# Minibinder replacements against an Enterobacterales toxin

The target is a toxin from Enterobacterales, possibly a single domain of it.

Target sequence: MYKLSGKAVEDFRGIYDYTLGKFGEEQADRYTDSLGIFLDTLSQMPEIGQDYDAIPEVKKIAFRFHTVYYVIRVDDILIARILHQLMEPRRHW

Starting binder: NESESEGSPEQRRKARMLEMIAEVAWVAKKEGLSFDEALDKFAGDPRVRPFIEDPEFRRAVRVPLR

This is the structural model for those sequences.
Amino acid sequence: MYKLSGKAVEDFRGIYDYTLGKFGEEQADRYTDSLGIFLDTLSQMPEIGQDYDAIPEVKKIAFRFHTVYYVIRVDDILIARILHQLMEPRRHW
Amino acid sequence: NESESEGSPEQRRKARMLEMIAEVAWVAKKEGLSFDEALDKFAGDPRVRPFIEDPEFRRAVRVPLR
């Protein structure tokens, strides 16, 4: 199971809103539904991500045009951020 | 900043694998199919073929979908 941080909730909403405005409702629904499934699958094998060098204990993994940053906890994963791959992650963390 | 420059070749492969699982699961949800039934629709897809016999993929697809 996964949980979203407060900032990750905002990131997720922003992805939906951007995709909705640019590509329409069908594409926004598809992208964010797929992202939700991806996060759920990731929560079952969380070691698959790469260590994020800038912040200890944080892992990262790409999903399409975004990078998912997360922390492994005892019973779940916490999604810290979901940032577009063109964004500078240190400025937004 | 391109996705292919993120991580090692193996890490990029694992990311593509999870992305593929998500795509198959999305099709399954959309069409009211089981994961295996949806996976059959990808049988000829070159994106799926490298993963079908992979032990890590087989382990991942045994994870319950919601």

All structures and outcomes are computed rather than measured, with each sequence change judged from a model of the interface.

## 1. Q11M + E19Y + A60Q

Q11M + E19Y + A60Q comes out behind the starting baseline in the prediction. Originally, binder Q11 rests on target Q50 and binder A60 on target M45, while binder E19 lies against target F63 and R64 and hydrogen-bonds to the R64 backbone. The new design has no reliable pose, so the cause is unresolved.

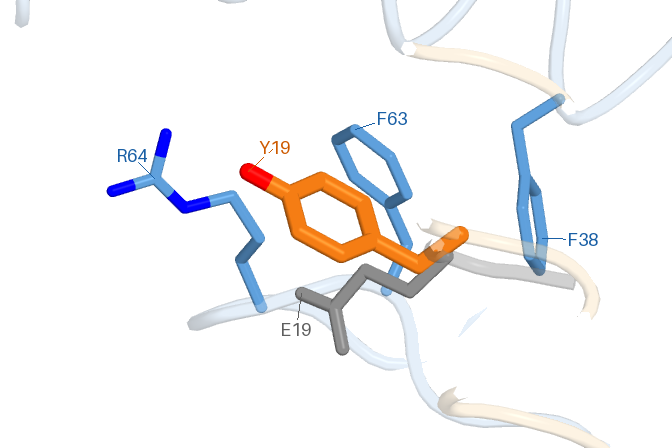
E19Y beside target F38, F63 and R64, with the old side chain gray, the new one orange and target residues blue. These views use one predicted model apiece and draw its polar contacts as dashes; the discussion ignores those that don't recur across predictions.

## 2. A15Y + A22H + V63N

With A15Y + A22H + V63N, predicted affinity decreases. In the baseline, binder A15 meets target I61, A22 meets target I37 and F38, and V63 meets target Q44. Rings replacing the alanines on the first helix may crowd the interface, but the model cannot place this binder with confidence.

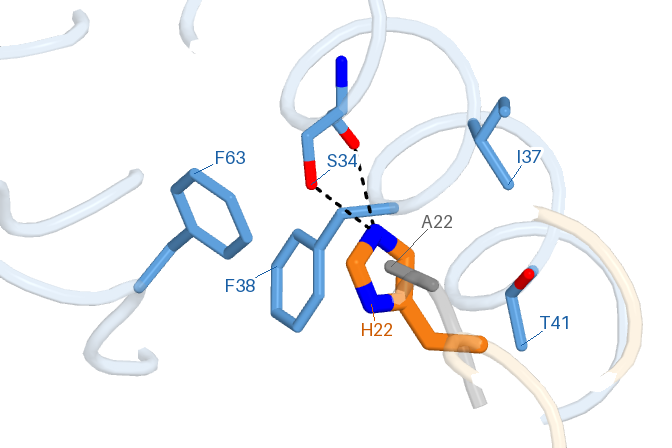
A22H among target S34, I37, F38, T41 and F63.

## 3. E4V + K14L + V63R

E4V + K14L + V63R comes out ahead in the prediction and becomes the baseline. Binder L14 keeps the lysine's contact with target I48, offering it an uncharged, greasy partner. Binder R63, on the third helix, still touches target Q44 and adds a hydrogen bond to its backbone. Loop position 4 has no steady contact before or after. Either interface change could explain the gain.

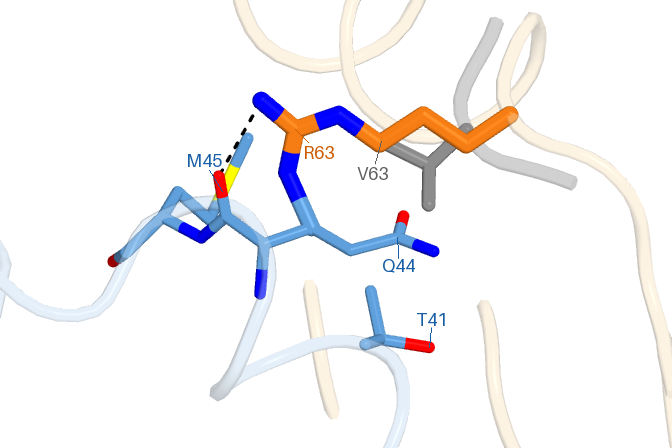
V63R near target T41, Q44 and M45.

## 4. E23F

E23F alone sends computed binding sharply down. Binder E23, on the first helix, forms a salt bridge with target R30 that phenylalanine cannot make. With no dependable pose, the lost charge and the added hydrophobic ring are both possible causes.

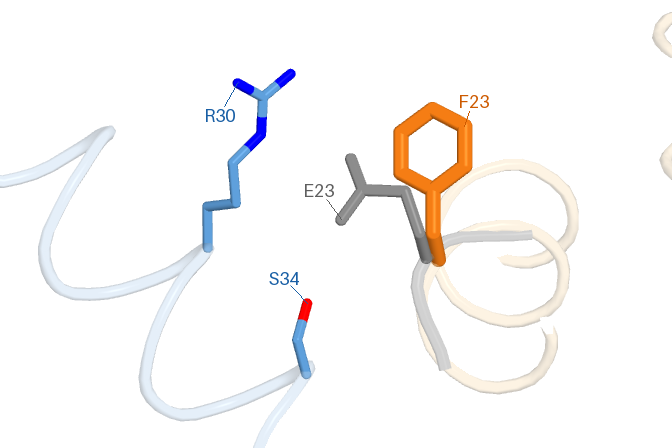
E23F beside target R30 and S34.

## 5. A15N + K30M + R59Q

A15N + K30M + R59Q is expected to hurt. In the baseline, binder A15 touches target I61, binder R59 touches target M45, and binder K30 has no lasting contact. A larger, polar asparagine may suit the isoleucine poorly, though the new binding position is too uncertain to tell.

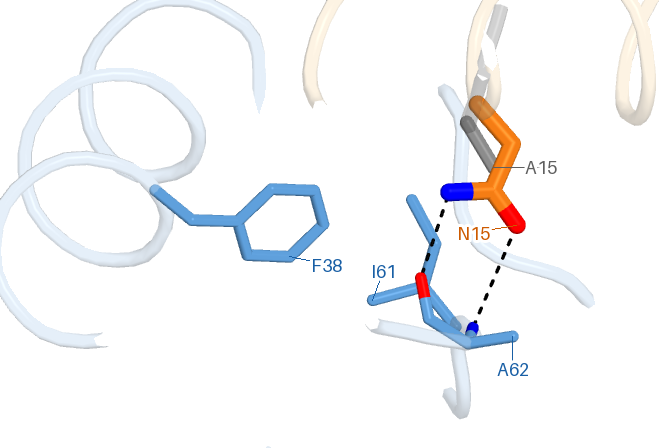
A15N near target F38, I61 and A62.

## 6. L14N + L18M + W26F

Predicted affinity decreases steeply with L14N + L18M + W26F. Binder L14 covers target I48, L18 nestles among target F38, T41, L42 and I48, and W26 leans on target R30. The replacements add polarity, flexibility and a smaller ring, respectively. Any could loosen the fit, and no convincing pose emerges.

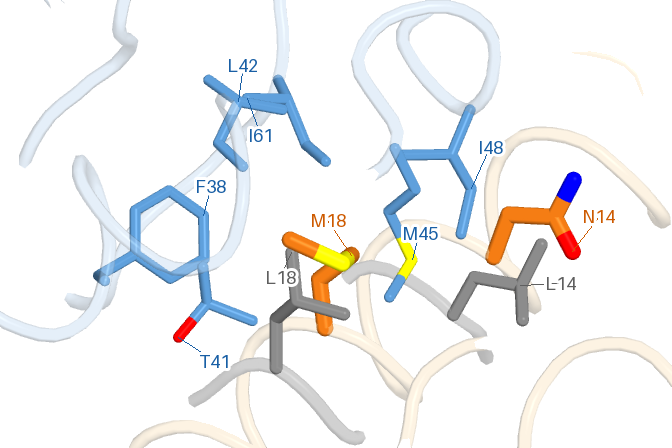
L18M and L14N near target F38, T41, L42, M45, I48 and I61.

## 7. E19Q + A25V + R66E

For E19Q + A25V + R66E, computed binding goes up substantially, making this the baseline. Binder Q19 preserves the glutamate's contacts, and V25 presents more hydrophobic surface than alanine to target I37. At the binder's end, R66 only grazes target D40, and E66 has no steady partner.

Elsewhere, binder E23 gains a salt bridge with target R64 and W26 reaches target I37, while binder R59 and A60 leave target M45. Better packing around I37 is a plausible, unisolated contributor.

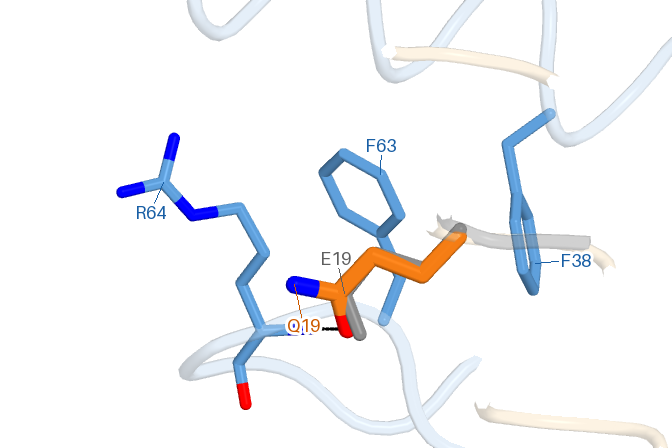
E19Q beside target F38, F63 and R64.

## 8. Q19E

Predicted affinity increases with the reversion Q19E, which is carried forward. Binder E19 still lies against target F63 and R64 but lacks the glutamine's hydrogen bond to the R64 backbone, and binder A22 gains contact with target S34. A negative charge near the arginine may help, although no salt bridge appears. The previous gain therefore seems to belong to A25V, R66E or both.

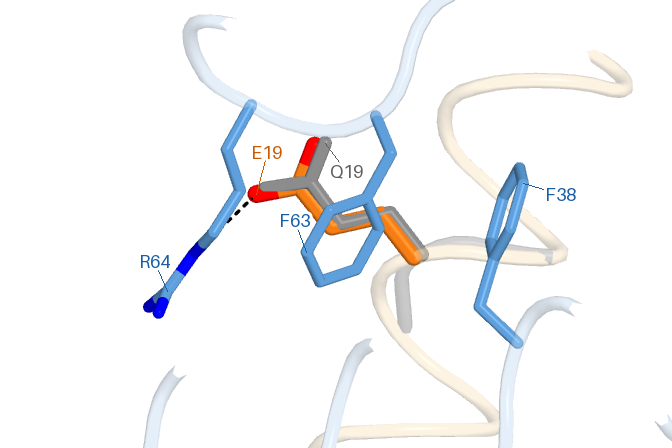
Q19E beside target F38, F63 and R64.

## 9. V4Y + E19D + R63H

V4Y + E19D + R63H falls far behind in the prediction. Binder V4 only brushes target K60, whereas Y4 touches target R64 and hydrogen-bonds to its backbone. Binder D19 keeps its packing and adds a salt bridge with R64, and binder R59 and A60 return to target M45.

However, binder H63 loses the arginine's salt bridge with target D40 and contact with Q44. Binder I21 also leaves target T41, and W26 leaves target D33. These losses apparently outweigh the new bonds.

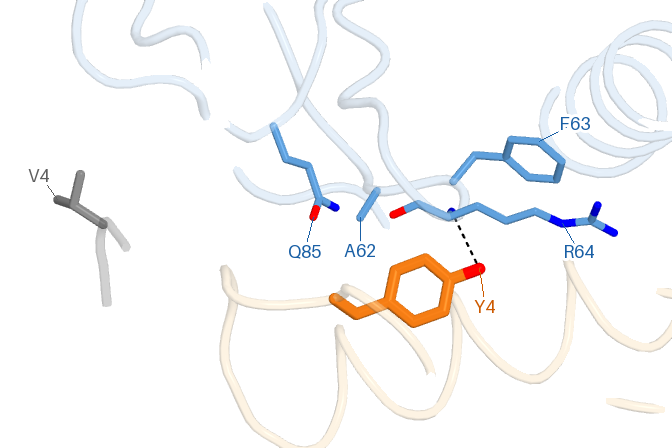
V4Y near target A62, F63, R64 and Q85, with the old binder overlaid on the new pose.

## 10. E23K

E23K leaves predicted affinity essentially unchanged, and the baseline stays. Binder E23 forms salt bridges with target R30 and R64, while K23 has no steady contact. The bridges thus look dispensable, which suggests that E23F suffers more from its hydrophobic ring than from the missing charge.

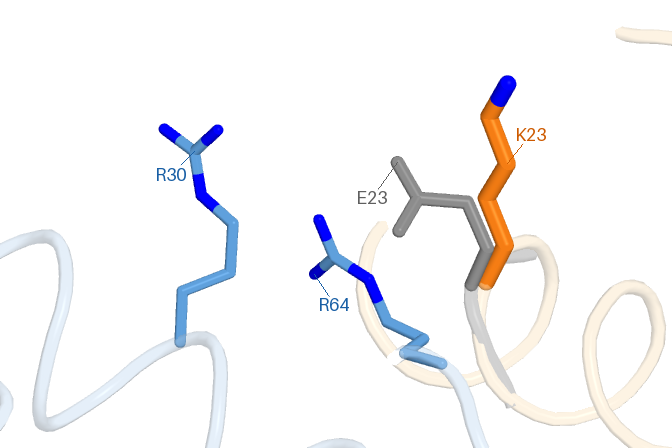
E23K beside target R30 and R64.

## 11. S3E + V4E + V25A

S3E + V4E + V25A is expected to hurt considerably. Neither new loop glutamate holds on to the target. Binder A25 still touches target I37, with a smaller side chain, and binder I21 loses target T41, although Q11 gains a hydrogen bond to the target G49 backbone. Thinner hydrophobic packing could explain the drop, but the added charges may contribute.

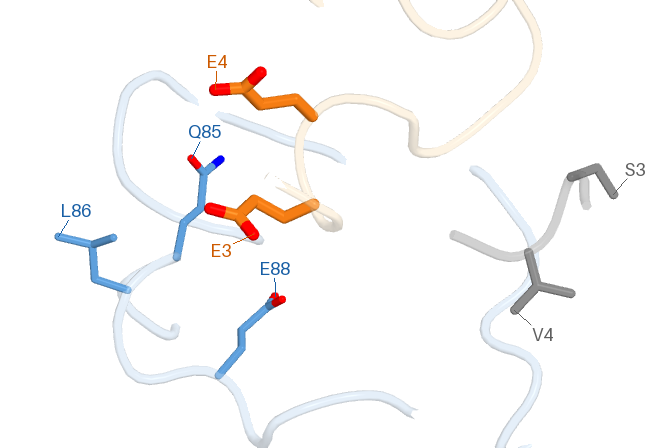
V4E and S3E near target Q85, L86 and E88, with the old binder overlaid on the new pose.

## 12. L18Q + E19I + E56Q

Computed binding goes down markedly with L18Q + E19I + E56Q, and the pose becomes uncertain. L18Q puts a polar amide at the largely hydrophobic patch of target F38, T41, L42 and I48, while E19I removes the acid beside target R64. Both are likelier causes than the change at binder E56, which only skims target M45.

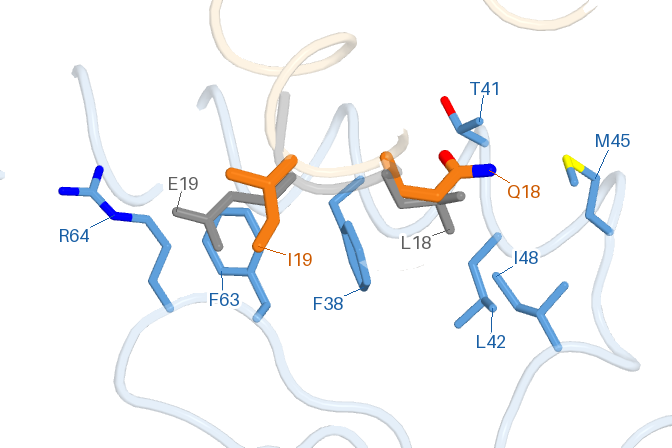
L18Q and E19I near target F38, T41, L42, M45, I48, F63 and R64.

## 13. V4E + V25A + W26R

V4E + V25A + W26R trails the baseline by a wide margin in the prediction. Binder V25 and W26 both cover target I37, and the tryptophan also spans target R30 and D33. Changing both may strip that cover, but there is no trustworthy pose to inspect. V4E and V25A also occur in design 11, so the arginine's share is unclear.

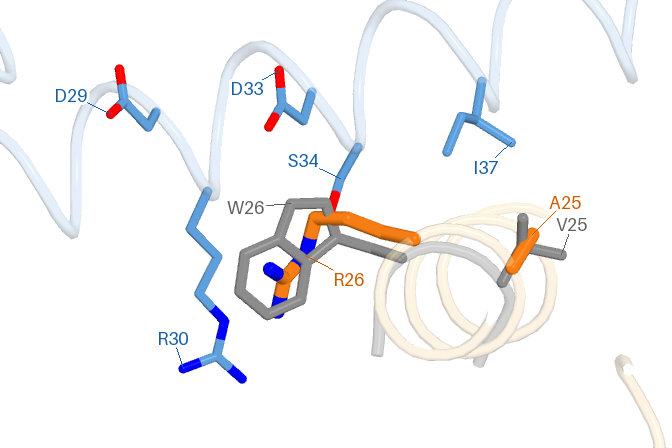
W26R and V25A near target D29, R30, D33, S34 and I37.

## 14. V4A + W26Q + E56I

With V4A + W26Q + E56I, predicted affinity decreases greatly. Binder Q26 keeps target I37 and hydrogen-bonds to the target R30 backbone, but gives up packing on R30 and D33. Binder A22 also loses target S34. Binder I56 settles on target M45, and A4 has no steady contact. The missing tryptophan ring is the likeliest cause.

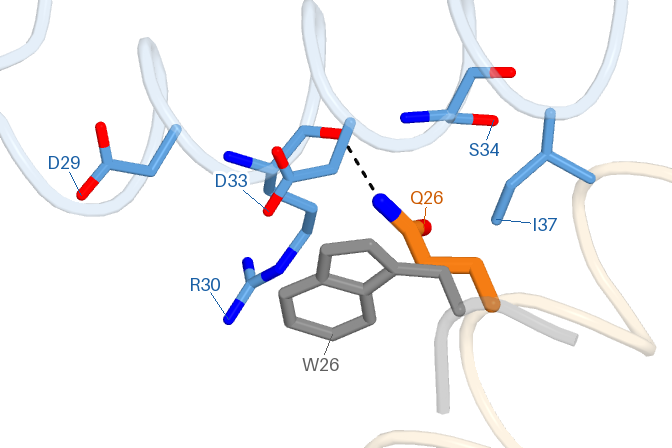
W26Q near target D29, R30, D33, S34 and I37.

## 15. E23F

E23F, tested on the present baseline, again comes out far behind in the prediction. Binder F23 finds no steady partner in place of the salt bridges to target R30 and R64. Binder I21 loses target T41, while R59 engages target M45 and E47. Since lysine is tolerated, a bulky hydrophobic group at this charged site may be unsettling the helix's fit.

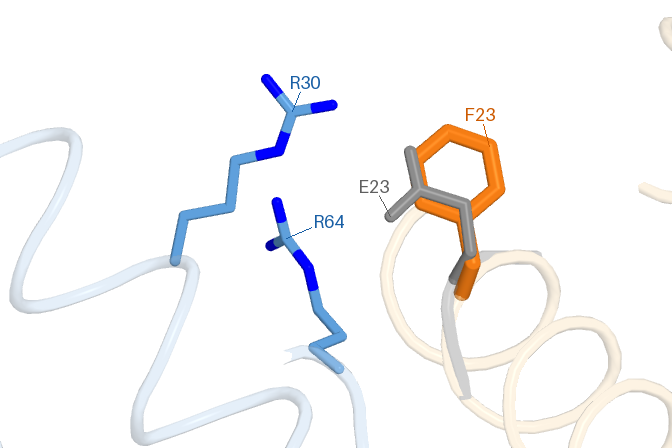
E23F beside target R30 and R64.

## 16. W26N

W26N by itself is expected to hurt badly. Binder N26 hydrogen-bonds to target S34 and the R30 backbone and still touches I37. It no longer packs against target R30 and D33, and binder I21 parts from target T41. Hydrogen bonds appear to be a poor exchange for the broad tryptophan ring.

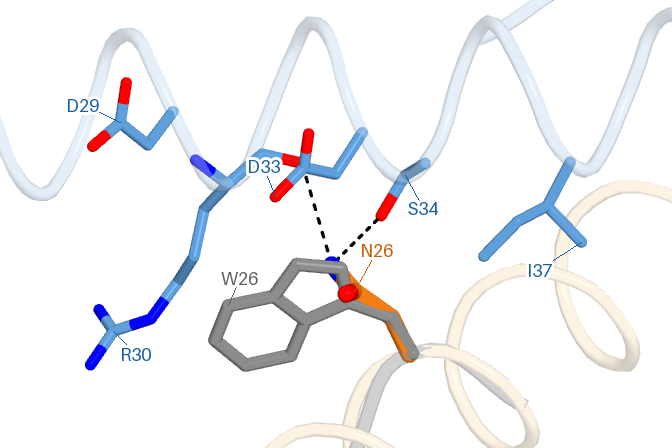
W26N near target D29, R30, D33, S34 and I37.

## 17. S3A + Q11R + E23L

S3A + Q11R + E23L brings a large decrease in predicted affinity. In the baseline, binder S3 has no steady contact, Q11 rests on target Q50, and E23 pairs with target R30 and R64. Leucine may share phenylalanine's drawback at position 23, but the pose is unresolved and Q11R could also matter.

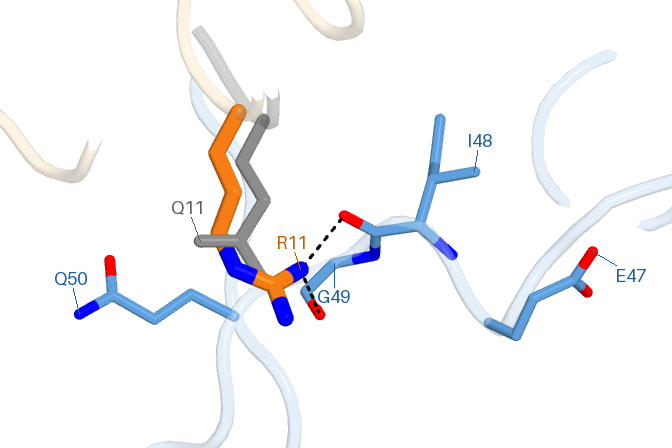
Q11R near target E47, I48, G49 and Q50.

## 18. W26R

With W26R alone, computed binding goes far down. Binder R26 still touches target R30 and I37 but loses D33 and brings its positive charge close to that of R30. The pose shifts, separating binder I21 from target T41 and A22 from target S34. Repulsion may add to the loss of the ring, which also appears costly with neutral asparagine.

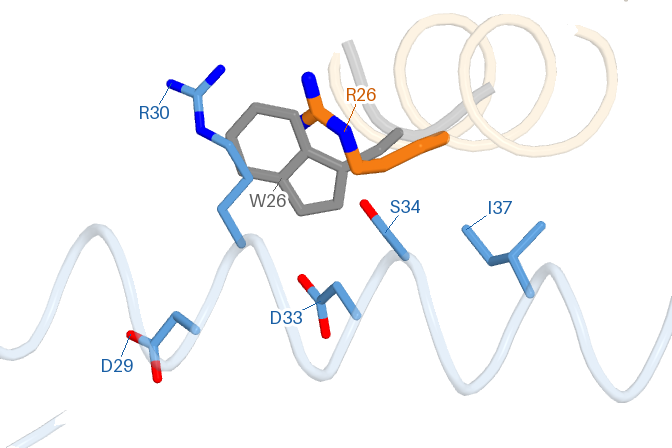
W26R near target D29, R30, D33, S34 and I37.

## 19. I21N + V25L + R63V

I21N + V25L + R63V ends up far behind in the prediction. Binder N21 hardly reaches target T41, where isoleucine packs, and binder V63 loses the arginine's contacts with target D40 and Q44. Binder L25 maintains contact with target I37. New hydrogen bonds from binder E19 and E23 apparently do not compensate, and the losses at positions 21 and 63 cannot be separated.

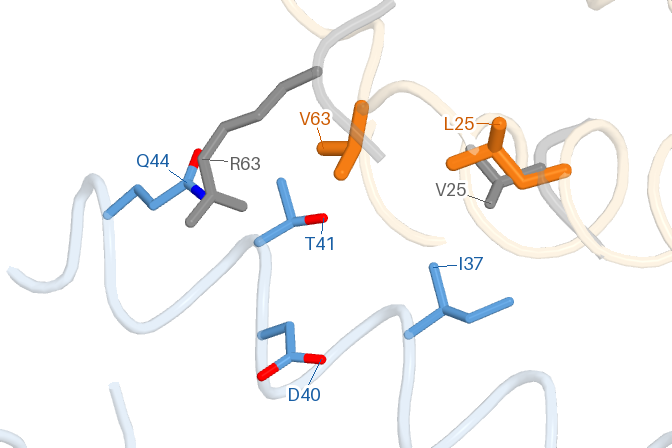
R63V and V25L near target I37, D40, T41 and Q44.

## Final design

Design 8 is the best overall, carrying E4V + K14L + A25V + V63R + R66E relative to the start. It comes out far ahead in the prediction, with a confidently modelled interface.

Final binder: NESVSEGSPEQRRLARMLEMIAEVVWVAKKEGLSFDEALDKFAGDPRVRPFIEDPEFRRAVRRPLE

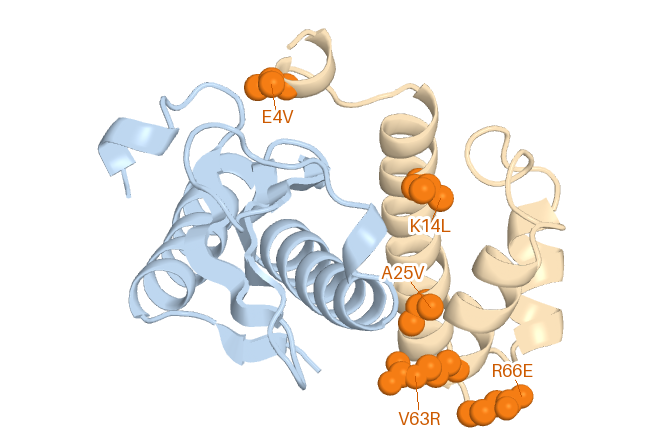
The whole final complex, with the target pale blue, the binder pale orange and side chains that differ from the start as orange spheres.

## What the target wants

The predictions favor a hydrophobic face along the binder's first helix: L14 on target I48, L18 among target F38, T41, L42 and I48, I21 on target T41, and V25 on target I37. Small alanines at binder positions 15 and 22 fit against target I61 and F38, respectively. Designs that enlarge those alanines, or make positions 14, 18 or 21 polar, all fare worse, though always with other replacements present.

Single replacements give firmer guidance. Binder position 26 favors tryptophan, spread across target R30, D33 and I37, over asparagine or arginine. Position 19 favors glutamate over glutamine beside target F63 and R64. Position 23 accepts glutamate or lysine but not phenylalanine.

On the third helix, the predictions appear to favor binder R63, which reaches target D40 and Q44, although its effect is never isolated. Overall, they argue against trading broad packing for extra hydrogen bonds, and against hydrophobic bulk at position 23.